# A Nanobody Against UPF0235 Protein EC580_02265, One Substitution at a Time

The most distinctive residue of this site is an arginine. It lies against a tyrosine and a tryptophan of the binder, close to a binder arginine of like charge, so it offers both a surface to cover and a charge to answer. It belongs to UPF0235 protein EC580_02265 from *Acidithiobacillus sulfuriphilus*; the sequence used may be one domain of that protein.

Target sequence: MNMGCLESRGEDLLLHIHVQPGAKSSAVVGRHGNAVKIRLRARPVEGAANAALCAFLCDRLGLSRRQVELLRGDSARDKVIAIHAPGSAARALLQEWTQDSSPATETP

The binder is a nanobody, numbered sequentially along the chain rather than by an antibody scheme.

Starting binder sequence: QVQLVESGGGLVQPGRSLRLSCAASGYTISSRLVAWYRQAPGKQRELVASITSSGIGAYADSVKGRFTISRDNGKNTVYLQMNSLKPEDTAVYYCNVPNIDYWGQGTQVTVSS

Backbone model:
Amino acid sequence: MNMGCLESRGEDLLLHIHVQPGAKSSAVVGRHGNAVKIRLRARPVEGAANAALCAFLCDRLGLSRRQVELLRGDSARDKVIAIHAPGSAARALLQEWTQDSSPATETP
Amino acid sequence: QVQLVESGGGLVQPGRSLRLSCAASGYTISSRLVAWYRQAPGKQRELVASITSSGIGAYADSVKGRFTISRDNGKNTVYLQMNSLKPEDTAVYYCNVPNIDYWGQGTQVTVSS
Repeated sequence: MNMGCLESRGEDLLLHIHVQPGAKSSAVVGRHGNAVKIRLRARPVEGAANAALCAFLCDRLGLSRRQVELLRGDSARDKVIAIHAPGSAARALLQEWTQDSSPATETP
Repeated sequence: QVQLVESGGGLVQPGRSLRLSCAASGYTISSRLVAWYRQAPGKQRELVASITSSGIGAYADSVKGRFTISRDNGKNTVYLQMNSLKPEDTAVYYCNVPNIDYWGQGTQVTVSS
């Protein structure tokens, strides 16, 4: 069961993101409440930030543009992205982004 | 100072093998997922493989069965064994750890007859 930042919906994952635009470089910062905080190298205006976020996710998760869909938060920093049919490598990376700590040593 | 240094690339013929290394300094990667990416000229960077802290690997469809990711936590290093190389594997290969804002120079892999 994926709670908080990352929810499973069939073959899709819903990723909750807090966007910080205007950064010098784009990177995943880490967990931020019930969202993943992502810094984006983009102007802090709606269209530029949304486009940069989708491009960043495609780049880092190895996804095509059609696999990444902004569901909510067009004009807000808190956004929900649908990730359609991510492969196993992308799923592993998403789990890492949404963890407060790595539980691998404690997971049988 | 955190650094990730990629090595092991080269020019090889199709069907041959290479082993890439990702050595970390200034940061302990044993508790973190490490990912390999590649970027061919004129193309977007793509995710190739990842390995969890517990050693579980995951792969892009284009490399499954040919590439194997592994880690040696005693050397703070992750490896990508690339077998049955094809011309379409030609790219600069980079490693990255989530939450680290650092990308090294990468290591060039060229597969050509």

The arginine is target Arg60. Binder Tyr37 and Trp103 rest against it, and the side chain of Tyr37 also hydrogen-bonds to its backbone. Binder Arg45 sits near it while forming a salt bridge with target Asp59. Beside this polar patch lies a greasy one: binder Leu33, Leu47, Ala58 and Pro98 cover parts of target Leu61, Ser88, Ala89, Ala92 and Leu93. At the far edge, binder Arg32 forms a salt bridge with target Glu96.

Every structure and every outcome below is computed, not measured in a laboratory. Each mutant is compared with the running best, which at first is the starting binder.

## 1. I56K

Q: Ile56, in CDR2 of the binder, has no lasting contact with the target. The substitution puts a long, positively charged lysine there. Does I56K undermine what the running best already does well against the target?

A: No, it is predicted to keep pace. Lys56 finds no lasting contact either, which probably explains why so large a change in chemistry matters so little. The running best stays as it is.

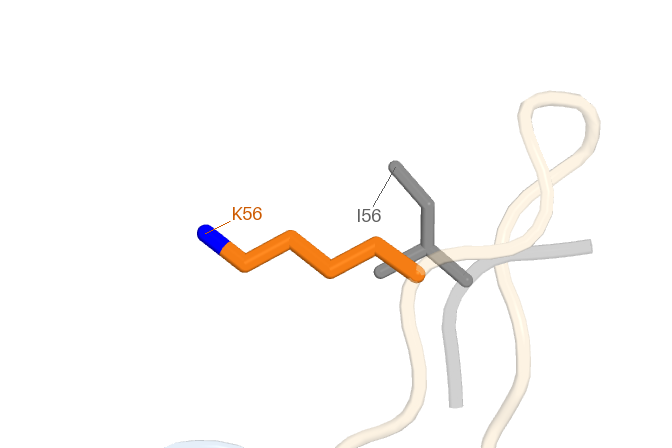
Close-up of I56K, with the old side chain in gray and the new one in orange; no target residue (blue) is near enough to be drawn. Only one of the repeated predictions is pictured each time, with dashes for its possible hydrogen bonds; a bond that most other predictions lack is treated as absent in the text.

## 2. D101G

Q: Asp101, in CDR3, hydrogen-bonds to target Ser25 and forms a salt bridge with target Arg39. Glycine removes the whole side chain. Could I trouble you to assess whether D101G turns this into a better or a worse binder?

A: Neither; it is predicted to stay comparable, and the running best is unchanged. The modelled binder shifts on the target, leaving Gly101 with only slight contacts. Elsewhere, binder Asn96 gains a hydrogen bond to target Arg60, the backbone of Ile100 gains another to Arg60, and Pro98 pairs backbone to backbone with target Val28. These gains may offset the lost charge.

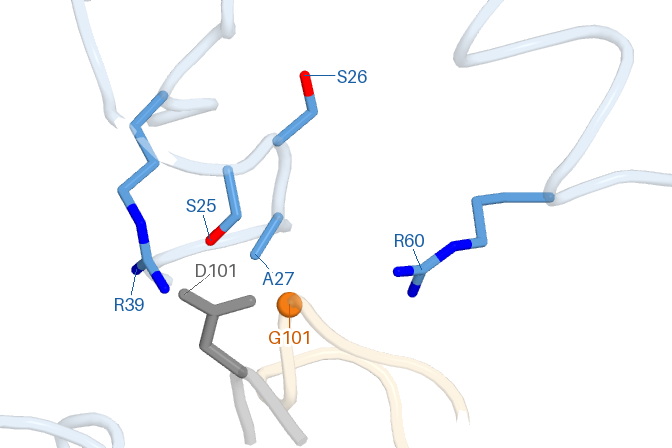
Close-up of D101G, with target Ser25, Ser26, Ala27, Arg39 and Arg60.

## 3. R32P

Q: Arg32, in CDR1, forms a salt bridge with target Glu96. Proline is smaller, uncharged and rigid. Is the R32P variant worse at binding the target than the running best?

A: Yes, it is predicted to be much worse, and it is set aside. The modelling no longer settles on a trustworthy placement of the binder, so there are no new contacts to interpret. Loss of the positive charge facing Glu96 is a likely contributor, though proline could also disturb the loop.

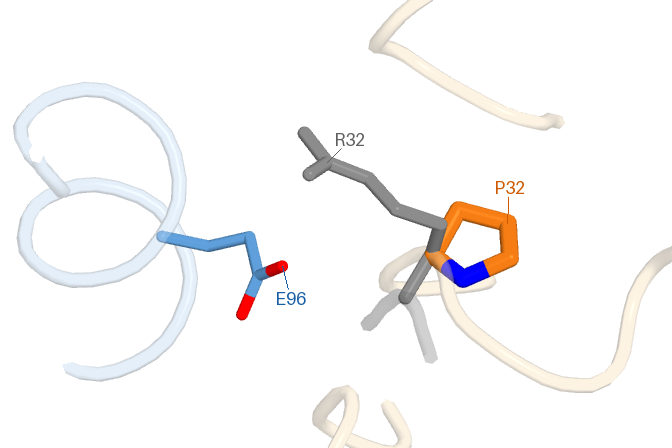
Close-up of R32P, with target Glu96.

## 4. N99I

Q: Asn99, in CDR3, only grazes target Val28. Isoleucine exchanges its polar amide for a branched hydrocarbon. Does N99I undermine what the running best already does well against the target?

A: No, it is predicted to build on it. This mutant is better and becomes the running best, so Ile99 is carried forward. Ile99 now lies against target Glu96, presumably through the carbon part of that side chain. A likely reason for the gain is that a greasy residue covers this edge more fully than asparagine did.

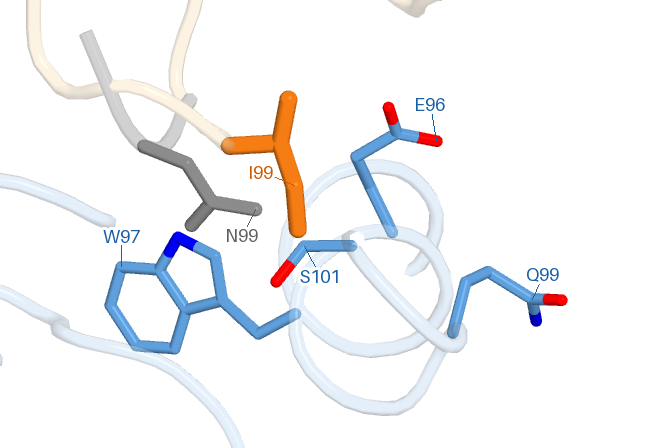
Close-up of N99I, the old binder laid onto the new pose, with target Glu96, Trp97, Gln99 and Ser101.

## 5. D101E

Q: In the new running best, Asp101 of CDR3 sits differently: it rests on target Ala27 and forms a salt bridge with target Arg60. Glutamate keeps the negative charge on a longer side chain. Could I trouble you to assess whether D101E turns this into a better or a worse binder?

A: Neither; it is predicted to be comparable, and Asp101 stays. Glu101 makes the same two contacts, with Ala27 and Arg60. The shared negative charge probably accounts for the similar result.

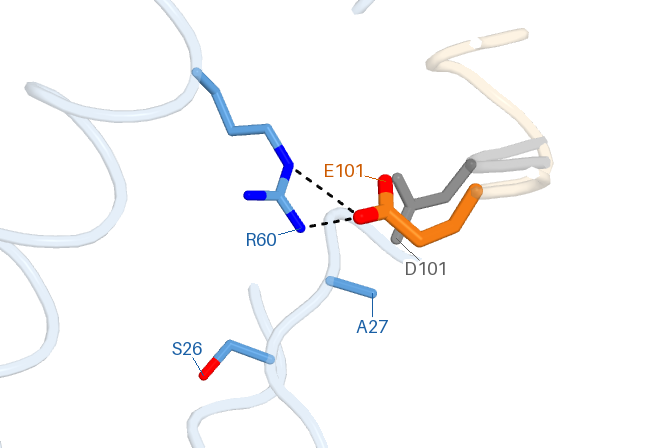
Close-up of D101E, with target Ser26, Ala27 and Arg60.

## 6. D101H

Q: The same Asp101, with its contacts to target Ala27 and Arg60, is now replaced by histidine, an aromatic ring without the negative charge. Is the D101H variant worse at binding the target than the running best?

A: Yes, it is predicted to be worse, and it is not kept. His101 still covers Ala27, and its side chain hydrogen-bonds to the backbone of target Val28, but the salt bridge with Arg60 is gone. Losing that charge pairing is the likely cost. D101G escaped a penalty in the starting binder, but there the pose moved and other contacts to Arg60 appeared.

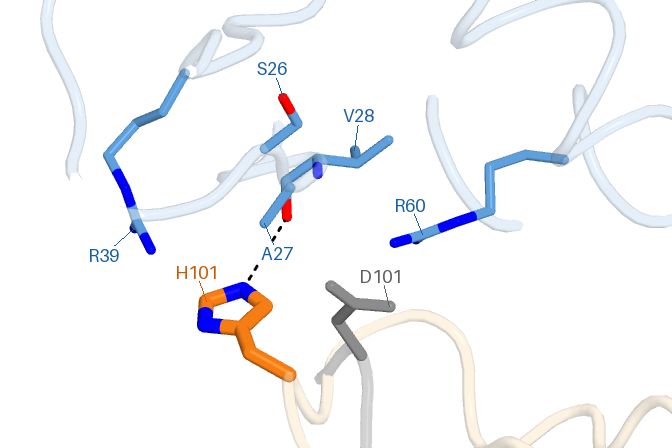
Close-up of D101H, with target Ser26, Ala27, Val28, Arg39 and Arg60.

## 7. S50Y

Q: Ser50, in CDR2, lightly touches target Ala89, Ala92 and Leu93. Tyrosine brings a large aromatic ring to this small, greasy patch. Does S50Y undermine what the running best already does well against the target?

A: Yes, it is predicted to undermine it badly, and Ser50 remains. No reliable placement of the complex emerges, so the contacts cannot show what went wrong. The ring may simply be too bulky for the space.

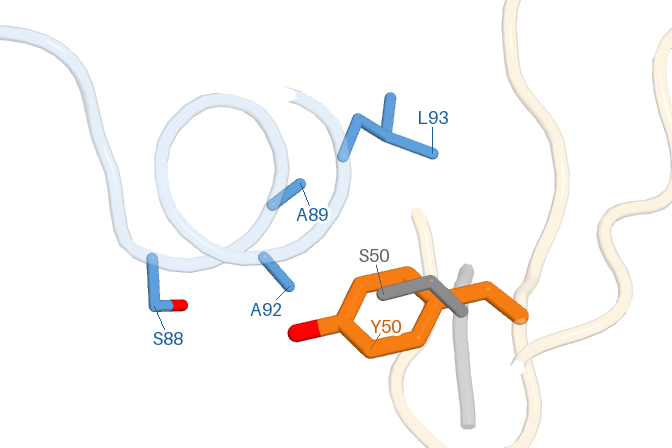
Close-up of S50Y, with target Ser88, Ala89, Ala92 and Leu93.

## 8. S50M

Q: Ser50 again starts from its light contacts with target Ala89, Ala92 and Leu93. Methionine is greasy like its surroundings, but long and flexible. Could I trouble you to assess whether S50M turns this into a better or a worse binder?

A: A worse binder, by prediction, so the running best stands. Met50 does press against Ala89 and Ala92. Yet binder Leu33 loses its contact with Leu93, Ala58 loses Ser88, and Asp101 loses Ala27. The longer side chain may gain its own contacts at its neighbors' expense.

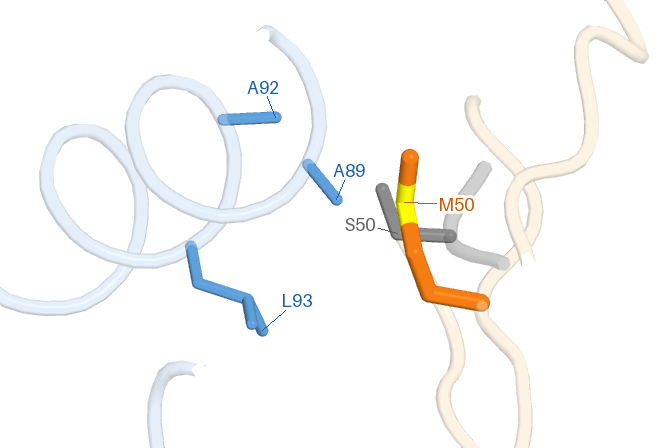
Close-up of S50M, with target Ala89, Ala92 and Leu93.

## 9. G26A

Q: Gly26, in CDR1, has no lasting contact with the target. Alanine adds a single methyl group. Is the G26A variant worse at binding the target than the running best?

A: No, it is predicted to be equivalent, and Gly26 is retained. Ala26 makes no lasting contact either. A small change away from the interface would be expected to have little effect.

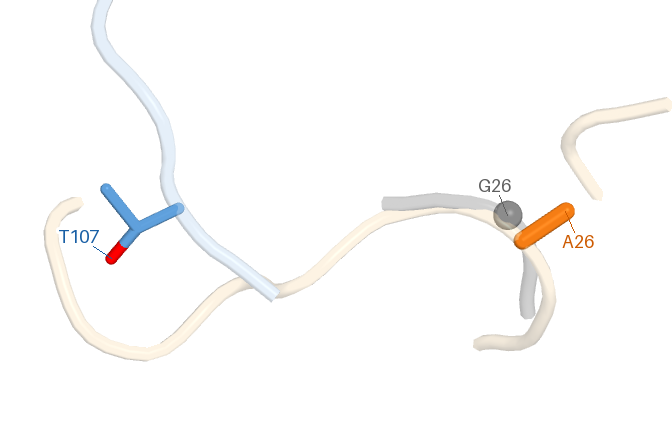
Close-up of G26A, with target Thr107.

## 10. S50V

Q: Ser50 still only brushes target Ala89, Ala92 and Leu93. Valine is greasy, compact and branched. Does S50V undermine what the running best already does well against the target?

A: No, it is predicted to build on it, and by a large margin. Val50 joins Ile99 in the new running best. It sits firmly against Ala89 and Leu93, while binder Leu47 gains contact with target Gly62. Set beside Tyr50 and Met50, the result suggests that this spot favors a greasy side chain that is also compact.

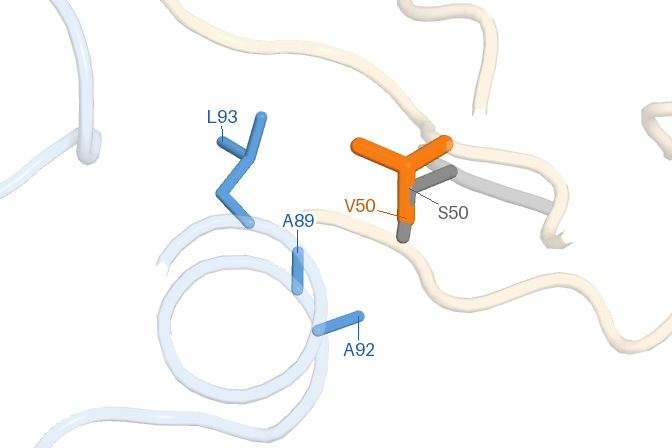
Close-up of S50V, with target Ala89, Ala92 and Leu93.

## 11. T28N

Q: Thr28, in CDR1, makes no lasting contact with the target. Asparagine is also polar but carries an amide. Could I trouble you to assess whether T28N turns this into a better or a worse binder?

A: Neither; it is predicted to remain comparable, and Thr28 stays. Asn28 gains no lasting contact, so its amide probably has little to act on at the interface.

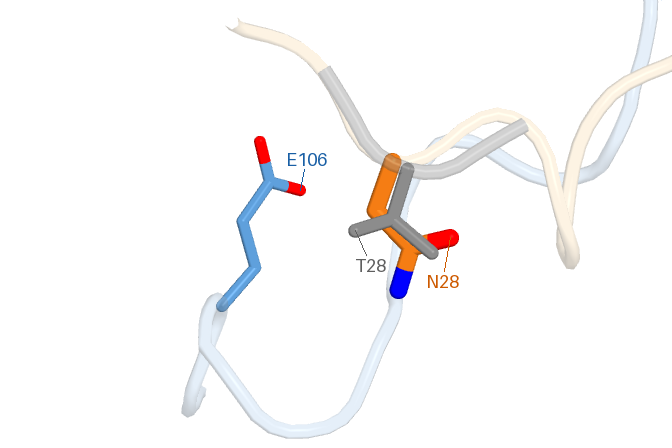
Close-up of T28N, with target Glu106.

## 12. D101E

Q: Asp101 still rests on target Ala27 and pairs with target Arg60, now with Val50 in the binder. Glutamate again lengthens the side chain and keeps its charge. Is the D101E variant worse at binding the target than the running best?

A: No, it is predicted to be equivalent, and Asp101 is kept. Glu101 again covers Ala27 and pairs with Arg60. As before, the retained negative charge is the likely reason, with the extra length bringing no evident benefit.

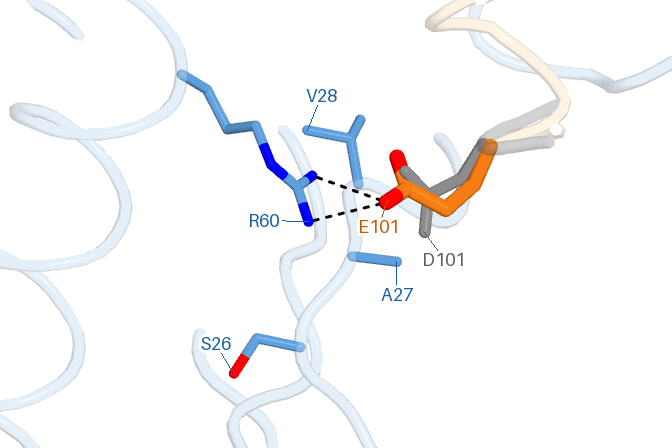
Close-up of D101E, with target Ser26, Ala27, Val28 and Arg60.

## 13. G57A

Q: Gly57, in CDR2, has no lasting contact with the target, although its neighbor Ala58 does. Alanine adds a methyl group. Does G57A undermine what the running best already does well against the target?

A: No, it is predicted to keep pace, and the running best does not change. Ala57 also stays out of lasting contact. The added methyl is probably too small and too remote to matter.

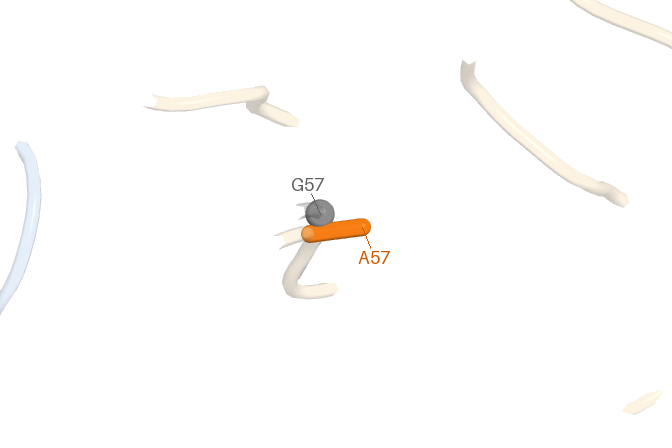
Close-up of G57A; no target residue is near enough to be drawn.

## 14. I100P

Q: Ile100, in CDR3, has no lasting contact with the target, but it sits between Ile99 and Asp101, which do. Proline gives up a flexible side chain for a rigid ring. Could I trouble you to assess whether I100P turns this into a better or a worse binder?

A: A better binder, by prediction, so Pro100 is carried forward with Ile99 and Val50. Pro100 itself touches nothing lasting. Instead, its neighbor Ile99 gains contacts with target Val28 and Trp97. Proline's rigidity may help hold the loop in a favorable shape, but the contacts do not prove this.

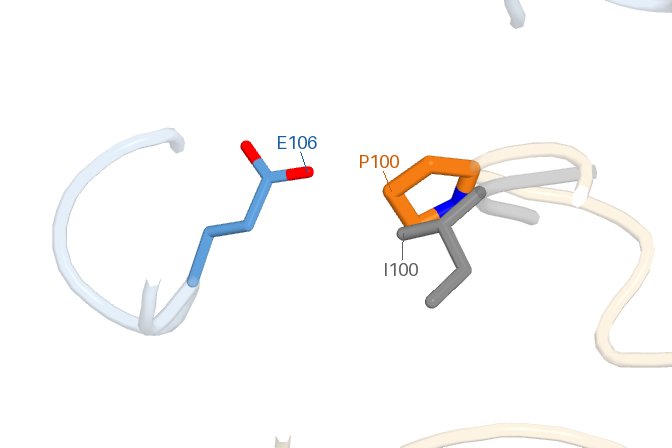
Close-up of I100P, with target Glu106.

## 15. T52A

Q: Thr52, in CDR2, makes only marginal contact with target Ala92. Alanine removes its hydroxyl and shortens it. Is the T52A variant worse at binding the target than the running best?

A: No, it is predicted to be equivalent, and Thr52 remains. Ala52 loses even the marginal contact. Since so little was there to lose, the neutral result is unsurprising.

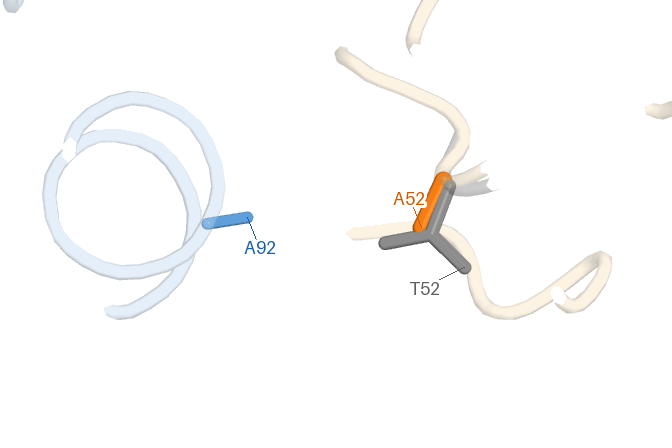
Close-up of T52A, with target Ala92.

## 16. Y27Q

Q: Tyr27, in CDR1, has no lasting contact with the target. Glutamine replaces its aromatic ring with a flexible polar chain. Does Y27Q undermine what the running best already does well against the target?

A: No, it is predicted to keep pace, and Tyr27 is retained. Gln27 makes no lasting contact. The ring was apparently contributing little at the interface.

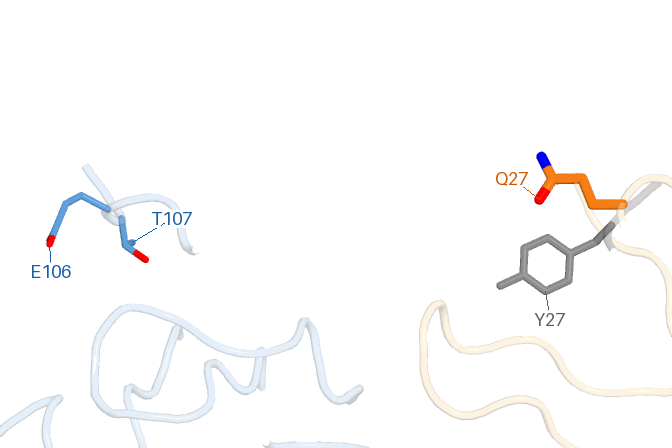
Close-up of Y27Q, with target Glu106 and Thr107.

## 17. T28D

Q: Thr28 remains free of lasting target contacts. Aspartate places a negative charge there. Could I trouble you to assess whether T28D turns this into a better or a worse binder?

A: Neither; it is predicted to be comparable, and Thr28 stays. Asp28 forms no lasting contact, just like Asn28 earlier. The new charge apparently finds no partner on the target.

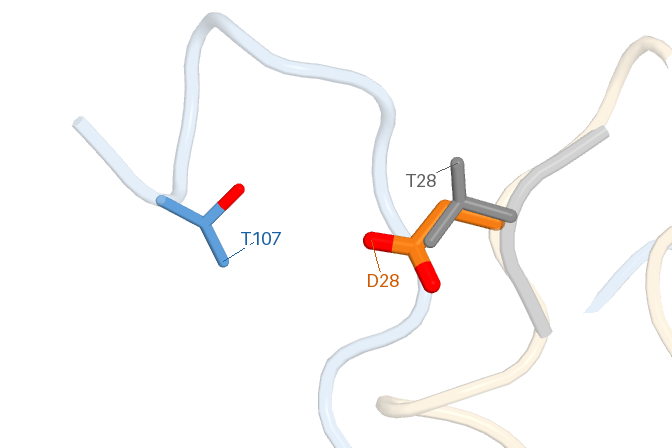
Close-up of T28D, with target Thr107.

## 18. I99N

Q: Ile99, in CDR3, now lies against target Val28 and Trp97. The substitution restores asparagine, this time alongside Val50 and Pro100. Is the I99N variant worse at binding the target than the running best?

A: Yes, it is predicted to be worse, and Ile99 stays. Asn99 is not idle: its side chain hydrogen-bonds to the backbone of target Glu96 and Gln99 and to Ser101, and it touches Glu96. Binder Tyr27 also gains Ala104, while Leu47 loses Leu61. The likely lesson is that these polar contacts do not repay the lost greasy cover over Val28 and Trp97.

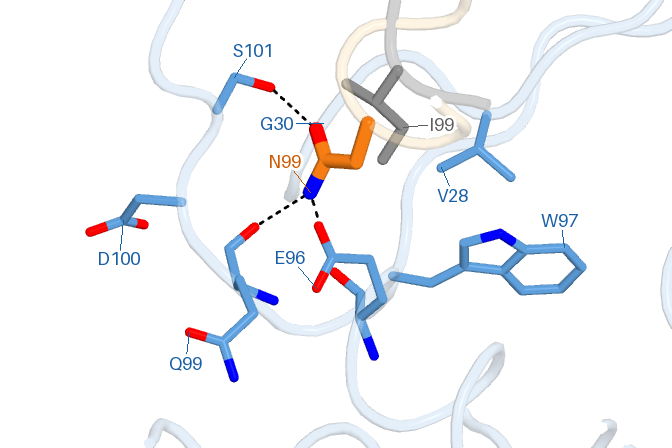
Close-up of I99N, with target Val28, Gly30, Glu96, Trp97, Gln99, Asp100 and Ser101.

## The overall best

The overall best carries three substitutions, N99I, S50V and I100P, and is predicted to be far better than the starting binder.

Final binder sequence: QVQLVESGGGLVQPGRSLRLSCAASGYTISSRLVAWYRQAPGKQRELVAVITSSGIGAYADSVKGRFTISRDNGKNTVYLQMNSLKPEDTAVYYCNVPIPDYWGQGTQVTVSS

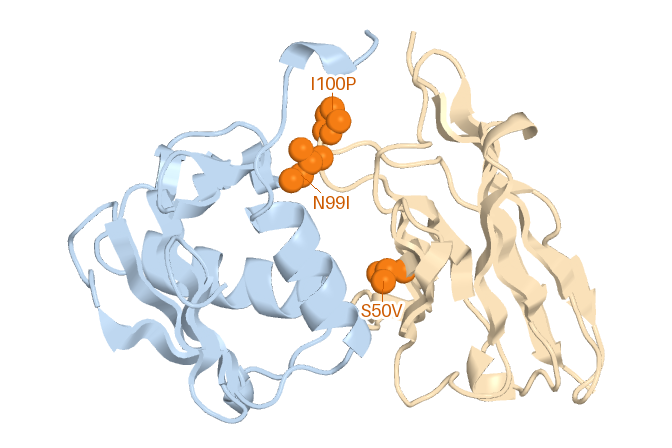
The whole final complex, with the target in pale blue, the binder in pale orange and the side chains that differ from the start as orange spheres.

## What this target wants from a binder

The predictions favor a greasy center flanked by well-matched charges. Binder Leu33, Leu47, Val50, Ala58 and Pro98 cover the patch around target Ala89, Ala92 and Leu93. Of these, only position 50 was varied, and it favors compact, branched valine over small polar serine, long methionine or bulky tyrosine. Greasiness alone is not enough; size matters too.

Position 99 favors isoleucine over asparagine, in two different backgrounds. In the final binder it covers target Val28 and Trp97. Position 100 favors proline over isoleucine, perhaps by shaping the loop, though it touches nothing lasting itself.

The charges need partners. Position 32 is best left as arginine, facing target Glu96; proline there fares very badly. At position 101, aspartate and glutamate both pair with target Arg60 and are predicted to perform alike, while histidine is worse. Glycine was tolerated only in the starting binder, where the pose shifted. Tyr37 and Trp103 also cover Arg60, and Arg45 pairs with target Asp59; these three were not varied, so their value is inferred from contacts alone.

Positions 26, 27, 28, 52, 56 and 57 tolerated the substitutions tried, with no predicted gain. The predictions favor keeping the charge pairs, filling the greasy patch with side chains that fit, and avoiding bulk at position 50 or a polar residue at position 99, even one that finds new hydrogen bonds.